Tuning a nanobody against the hydroxyacylglutathione hydrolase GloC

The target was GloC from a Candidatus Acetothermia bacterium, possibly just one domain of it: MVFQVLETPGHTPGSVTFKSGGMLFTGDTLFAGSCGRTDFPGGDWRAMLASLKRLYELPGEFKVYPGHEWTTTLGDERRTNCFMRQALDEA

The starting nanobody was: QVQLQESGGGLVQTGGSLRLSCKASGRTSSIFNMAWSRQAPGKQREFVASINWETGSTYYSGSVKGRFTVSRDNAKETVYLQMNDLKPEDSAVYYCAAYVYDPDGSYRYIYTYWGRGTQVTVSS

Structure prediction before any mutation:
Amino acid sequence: MVFQVLETPGHTPGSVTFKSGGMLFTGDTLFAGSCGRTDFPGGDWRAMLASLKRLYELPGEFKVYPGHEWTTTLGDERRTNCFMRQALDEA
Amino acid sequence: QVQLQESGGGLVQTGGSLRLSCKASGRTSSIFNMAWSRQAPGKQREFVASINWETGSTYYSGSVKGRFTVSRDNAKETVYLQMNDLKPEDSAVYYCAAYVYDPDGSYRYIYTYWGRGTQVTVSS
Repeated sequence: MVFQVLETPGHTPGSVTFKSGGMLFTGDTLFAGSCGRTDFPGGDWRAMLASLKRLYELPGEFKVYPGHEWTTTLGDERRTNCFMRQALDEA
Repeated sequence: QVQLQESGGGLVQTGGSLRLSCKASGRTSSIFNMAWSRQAPGKQREFVASINWETGSTYYSGSVKGRFTVSRDNAKETVYLQMNDLKPEDSAVYYCAAYVYDPDGSYRYIYTYWGRGTQVTVSS
């Protein structure tokens, strides 16, 4: 299995997302219906928005595996996630 | 804990208007964003509109932009959704959501509270 590493900072400056085939391992960046908090030291909301926009713009459909909680799909999150919508408008 | 109570749903004719309200109570000082979502029978829940609690910035899905307005009452911890030019496709249960930072630091993600929903039905 080959993973591509996407830099998706926001929760931390070093946060990454692993992409392999139709899967995204989003760590503490994208969650079902939510995103990583940025109020801890090193967090950065503007970086989070840019990272969410990067994920939104990936071509195709992906199963999303967050660091915690429920899995989701990128298609569902594009449709339902308010932070991804905010990212499109502001990032 | 945050509790959310939606109201203002009902039956309205195509082209009509409704205003939904969502009252937040409990530990509301940690809210930084509130949103409206909706779910029609047999469909997945979808984002409708949101408002940033501090800045007042608003965001809309493409299907409602120009017809719906989200706003807040600074004094009452209440968010409104003004829905104009309603269409049968807008029929759904509308849910209010509040996005909070967990003050205990137990979660590394933004925690979400949901209301019980209010039904909107738009007749032809």

The site had two parts. Target loops supplied a polar patch around H11, D28, H68 and E69, and a stretch from G33 to F40, both met by the nanobody's CDR3. Target helices supplied W45 and a surface from D76 to E90, including C82 and F83, met by all three CDRs and the framework. Numbering is sequential along each chain rather than by an antibody scheme.

Nothing here was measured: the structures were predicted, and every effect on binding is a computed judgment of the modelled interface. Each trial mutated the current lead, initially the starting nanobody, and was compared with it.

Trial 1 was N33->L/R108->D. In CDR1, N33 lay against target F83, while R108 in CDR3 packed on target H11 and formed a salt bridge with D28. The pair ranked worse. L33 only grazed F83 and Q86, and D108 put a negative charge beside D28, though its backbone hydrogen bond to target R37 survived. Either change could have contributed.

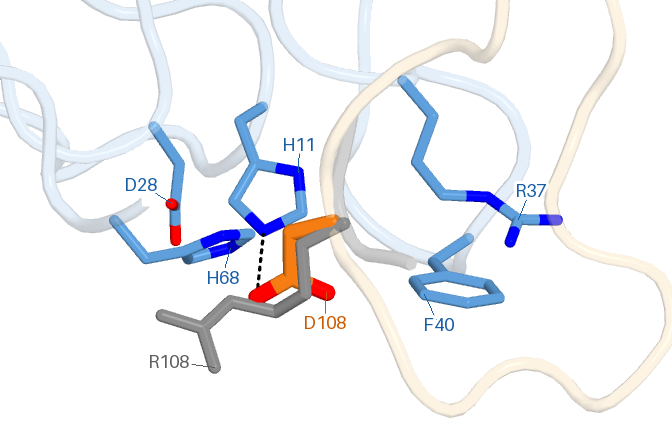
R108->D near target H11, D28 and R37, with the old side chain gray, the new one orange and target residues blue. In every panel, a dashed line is a polar contact in that particular model; the discussion ignores those that don't recur across predictions.

Trial 2, Y99->F/Y109->N, changed two CDR3 tyrosines. Y99 rested on target C82 and F83, and Y109 lay on target F31 and E69, hydrogen bonding to the latter. The result was a predicted loss, with no reliable binding pose. Removing the ring at 109 was the more drastic change, but the blame could not be assigned.

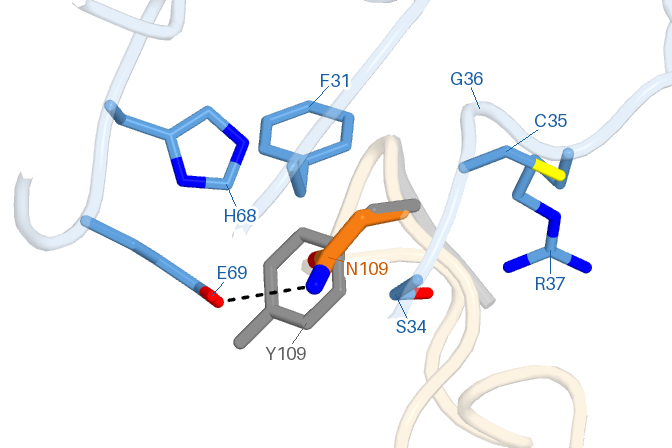
Y109->N with target F31, H68 and E69.

Trial 3 combined R108->D/T112->P, replacing the salt-bridging arginine and a CDR3 threonine that just brushed target G33. It outperformed in silico and became the current lead. D108 again sat near the like charge of D28, P112 made no lasting contact, and binder Y59 gained a hydrogen bond to target Q86. The salt bridge was evidently dispensable. Proline may have stiffened the base of CDR3, though it was not tested alone.

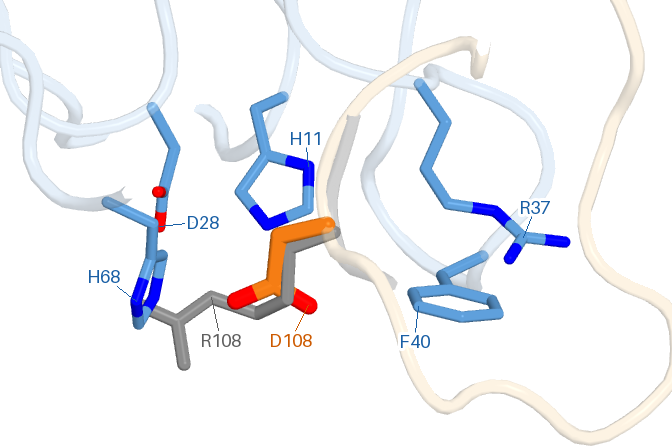
R108->D beside target H11, D28 and R37.

Trial 4 was Y99->H/D108->A, altering the tyrosine on target C82 and F83 and the aspartate next to target H11 and D28. The ranking hardly moved. H99 kept F83 and hydrogen bonded to the backbone of target G33, and A108 removed the like-charge pairing, but binder I110 lost touch with F83. Gains and losses may have cancelled.

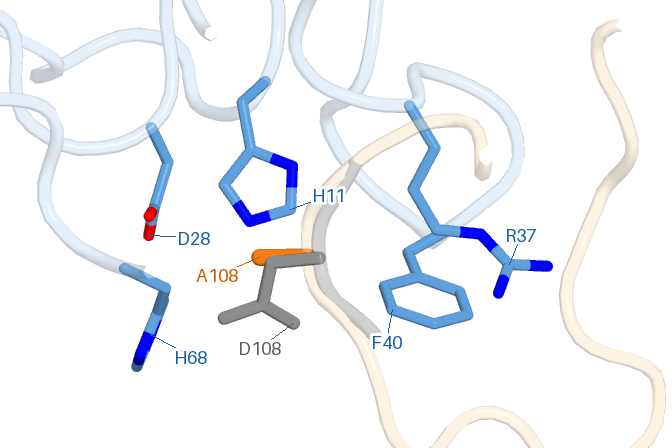
D108->A with target H11, D28 and R37.

In trial 5, F32->I/I110->S, both old side chains packed on target W45 and F83, and I110 also on R37. This was computed to be unfavorable. Both replacements reached F83 but not W45. S110 kept the backbone hydrogen bonds to target S34 and C35 and added another to S34, which apparently did not make up for the lost nonpolar packing.

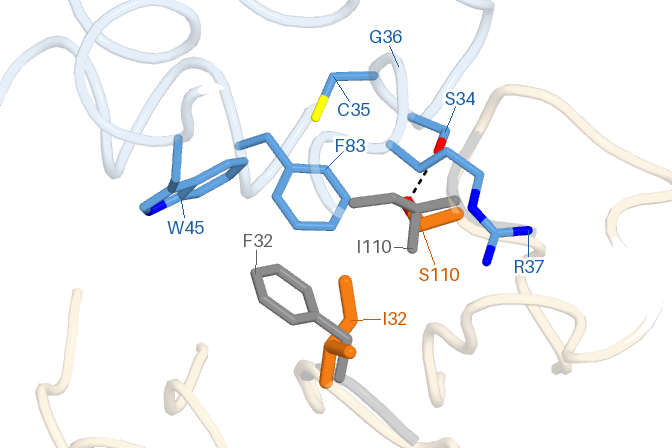
I110->S and F32->I among target S34, C35, R37, W45 and F83.

Trial 6, D102->N/Y107->L, changed two CDR3 residues that hydrogen bonded to target R37 through backbone atoms. The prediction was essentially unchanged. Both bonds persisted, as one would expect when the binder's side chains are not involved.

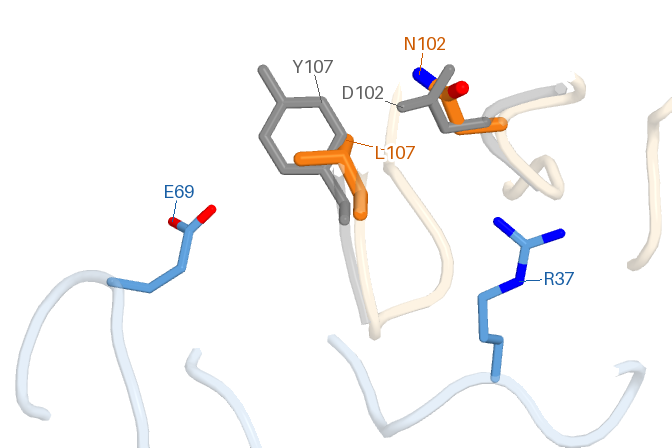
Y107->L and D102->N with target R37 and E69.

Trial 7 was F32->T/Y109->F. F32 touched target W45 and F83, and Y109 touched target F31 and E69. The variant ranked level with the current lead. T32 lost steady contact, while F109 kept both partners and added H68. This suggested that the hydroxyl at 109 was optional and that F32 was not essential.

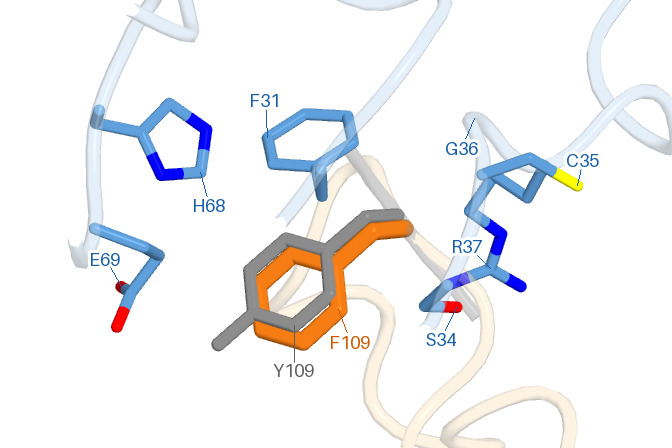
Y109->F against target F31, H68 and E69.

Trial 8 tested N33->L alone, at the asparagine lying on target F83. It made no real difference in silico. Leucine packed on the same ring, so the position seemed to accept polar and nonpolar side chains alike. The loss in trial 1 therefore had no simple single cause.

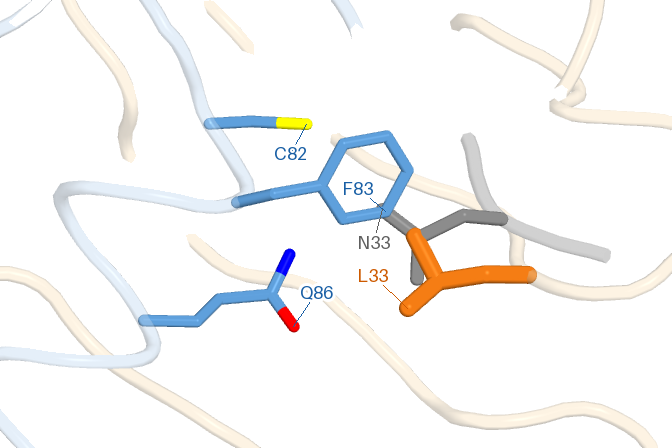
N33->L near target C82, F83 and Q86.

Trial 9, Y99->K/D102->Y, replaced the ring on target C82 and F83 and an aspartate whose backbone bonded to target R37. It ranked far worse, and the complex could not be modelled with confidence. Burying lysine against a nonpolar patch was a plausible cause, although the bulk of Y102 might also have disturbed the loop.

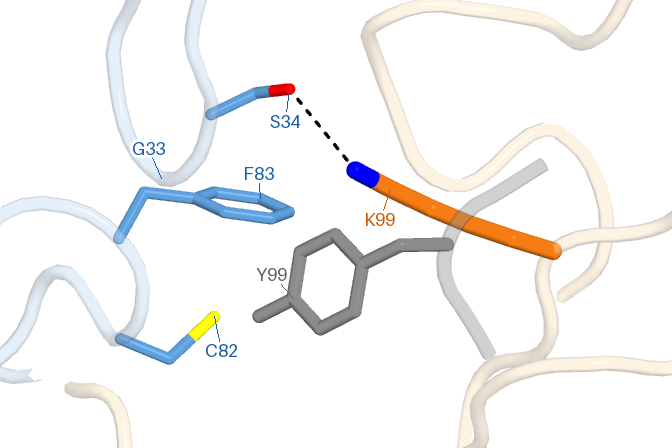
Y99->K with target G33, S34, C82 and F83.

Trial 10 made the single mutation Y111->I, at a CDR3 residue with no consistent target contact. It came out ahead in the prediction and was carried forward. I111 made no steady contact either, so the interface offered no explanation. A beta-branched residue may have favored an extended backbone next to binder I110.

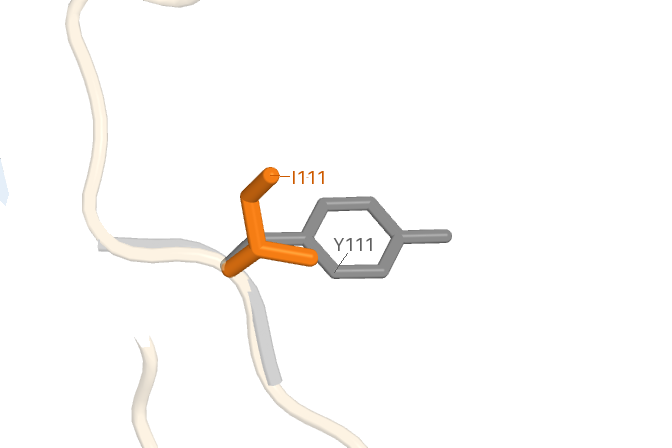
Y111->I, with no target residue close enough to draw.

Trial 11, V100->A/S106->K, changed two other CDR3 residues that stood clear of the target. The computed effect was neutral. Neither replacement engaged the target, and a new contact between binder I110 and target G36 brought no evident benefit.

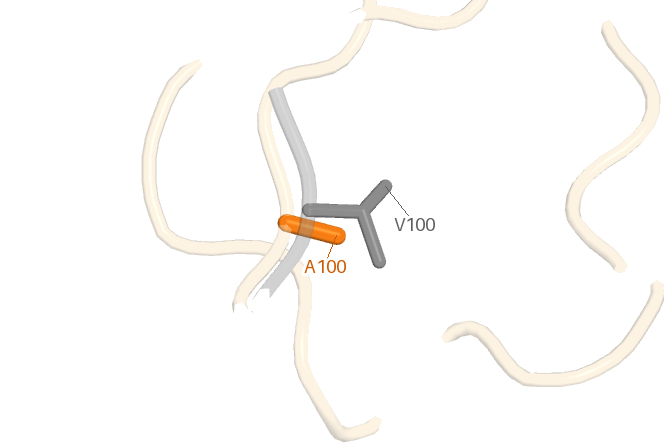
V100->A, with no target residue near enough to show.

Trial 12 was T58->A/D108->N. T58 in CDR2 had no regular partner, and D108 still faced target H11 and D28. This was a predicted gain, and the variant became the current lead. A58 stayed out of contact, while N108 hydrogen bonded to D28. In the framework, binder Q44 gained packing and binder R45 a backbone hydrogen bond, both with target R79. Turning repulsion into a hydrogen bond was the likeliest benefit, though it was not isolated.

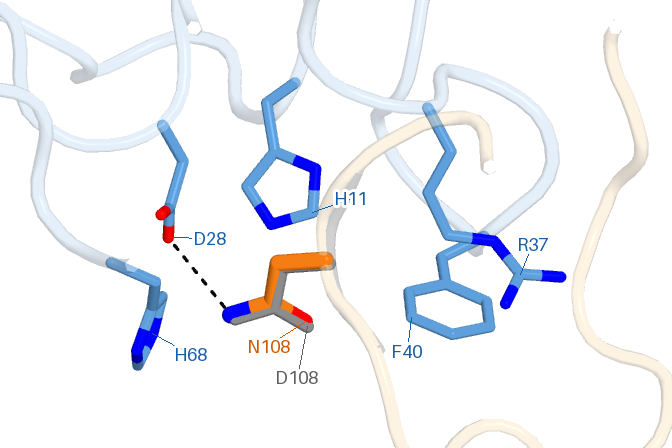
D108->N beside target H11, D28 and R37.

Trial 13 tried Y99->N alone, removing the ring from target C82 and F83. It underperformed in silico. N99 touched only F83, binder A35 took up contact with C82, and binder R45 lost its bond to target R79. Since histidine had been tolerated, the position probably benefited from a ring covering this patch, though phenylalanine's showing in trial 2 left some doubt.

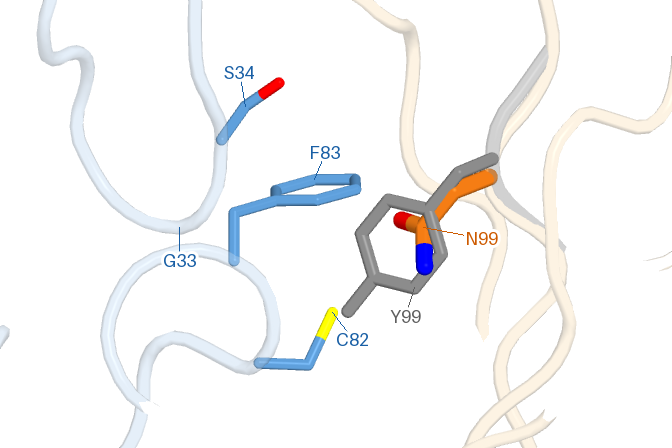
Y99->N with target G33, C82 and F83.

Trial 14 paired N33->L/S50->W. N33 lay on target F83, and the small S50 in CDR2 only skimmed target C82. The prediction showed a large loss. L33 kept F83 and W50 reached target Q86, but binder R45 and F47 lost contacts with target R79 and R85, and binder Y59 traded its hydrogen bond to E90 for one to D89. As L33 had been neutral earlier, the tryptophan probably displaced the nanobody along the helix.

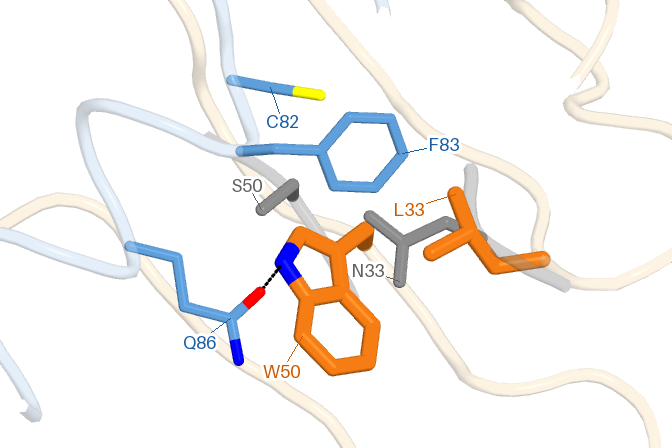
N33->L and S50->W near target C82, F83 and Q86.

Trial 15 was S50->Y/I110->V, changing the serine near target C82 and the isoleucine then packed on target R37 and F83. It came out far behind in the prediction. Y50 pressed on C82 and Q86, while V110 kept its backbone bonds but no longer reached F83. Crowding at 50 would fit both aromatic substitutions, although the shorter side chain at 110 may have added to the cost.

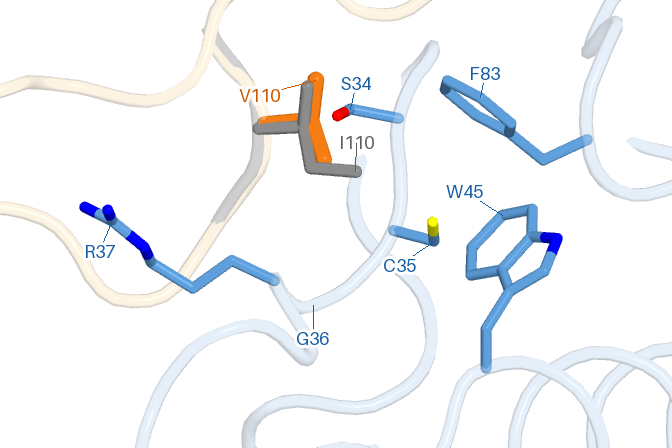
I110->V among target S34, C35, R37, W45 and F83.

In trial 16, Y101->I/N108->Q, the CDR3 tyrosine lay on target R37 and D39, and the asparagine hydrogen bonded to target D28. The pair was computed to be favorable and became the current lead. I101 kept only a faint contact. Q108 hydrogen bonded to target H11 and packed on H11, D28 and H68, and binder I110 regained target W45. The longer amide may have filled the polar patch better, but the two mutations were not separated.

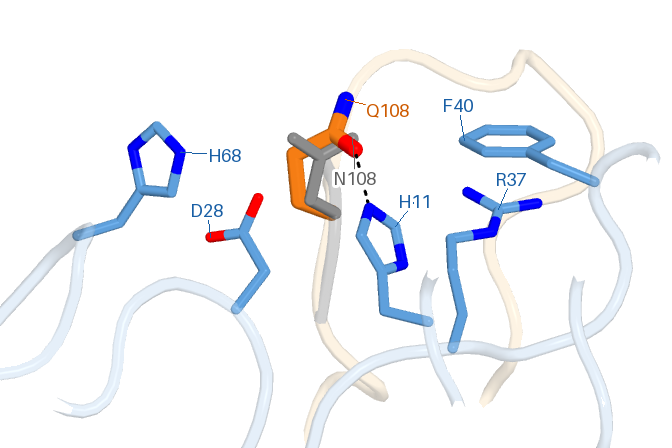
N108->Q with target H11, D28, R37 and H68.

Trial 17, N33->M/Q108->Y, replaced the asparagine on target F83 and the glutamine bonded to target H11. It ranked about the same, so the current lead stood. M33 stayed on F83. Y108 gave up the H11 hydrogen bond and the H68 contact but reached target F40, perhaps an even exchange.

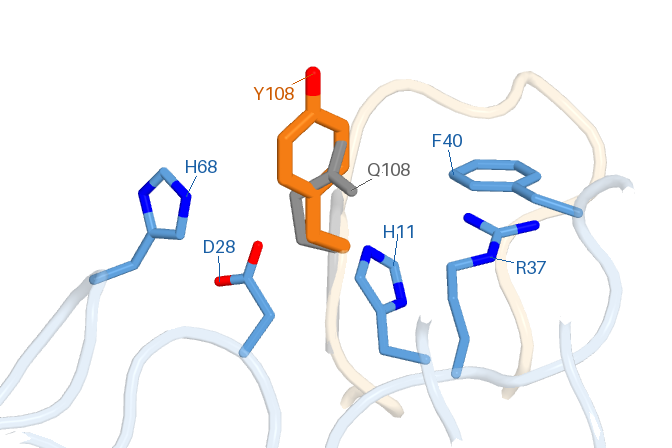
Q108->Y with target H11, D28, F40 and H68.

Trial 18 was F32->L/I101->E. F32 packed on target W45 and F83, and I101 lightly touched target R37 and D39. The variant ranked worse. L32 fell out of contact, and E101 brought its charge close to D39. Binder N33 lost F83 and I110 lost W45, though binder Q44 gained a hydrogen bond to target D76. Because losing the F32 contacts had been tolerated in trial 7, repulsion from D39 was the stronger suspect.

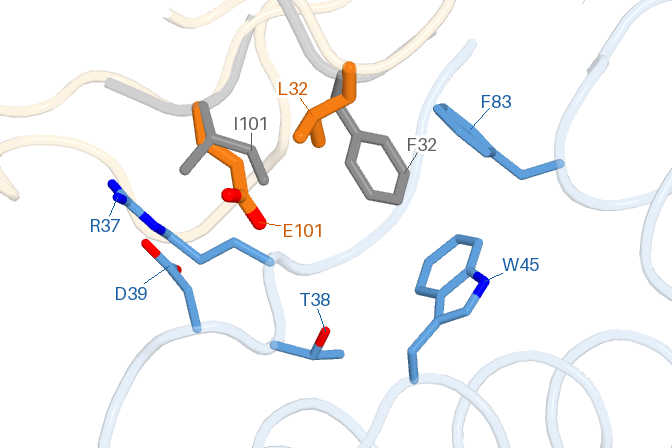
I101->E and F32->L with target R37, D39, W45 and F83.

The best design came from trial 16 and carried T58->A/Y101->I/R108->Q/Y111->I/T112->P. It ranked far better than the start, with a confidently predicted interface. Its sequence was: QVQLQESGGGLVQTGGSLRLSCKASGRTSSIFNMAWSRQAPGKQREFVASINWETGSAYYSGSVKGRFTVSRDNAKETVYLQMNDLKPEDSAVYYCAAYVIDPDGSYQYIIPYWGRGTQVTVSS

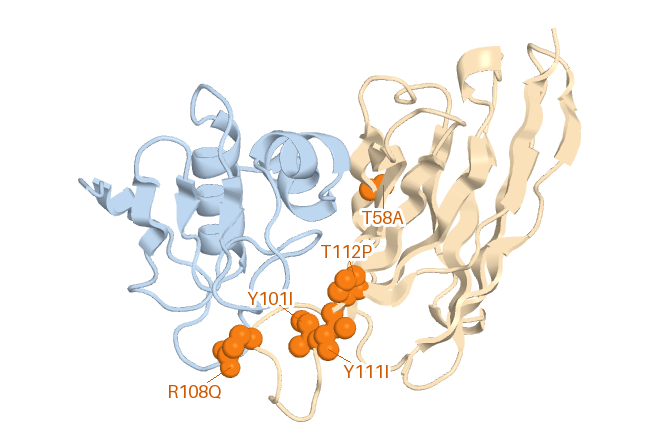
The final complex, with the target pale blue, the binder pale orange and side chains that differ from the start as orange spheres.

The predictions favored a CDR3 that held the target's S34 to R37 stretch through backbone hydrogen bonds from positions 102, 107, 108 and 110. Around that core they favored isoleucine at 110 against target R37, W45 and F83, tyrosine at 99 over C82 and F83, and an aromatic ring at 109 on F31 and E69. Position 108 was permissive and needed no salt bridge, with neutral glutamine, or equally tyrosine, serving well beside H11 and D28. Binder Q44, E46, F47 and Y59, never mutated, held the target from R79 to E90, while positions 32 and 33 tolerated some change. Isoleucine at 111, and possibly proline at 112, helped without steady target contact.

The predictions argued against bulky aromatics at binder position 50 and asparagine at 99. On the weaker evidence of paired mutations, they also disfavored lysine at 99, smaller side chains at 109 or 110, and an acid at 101 beside target D39.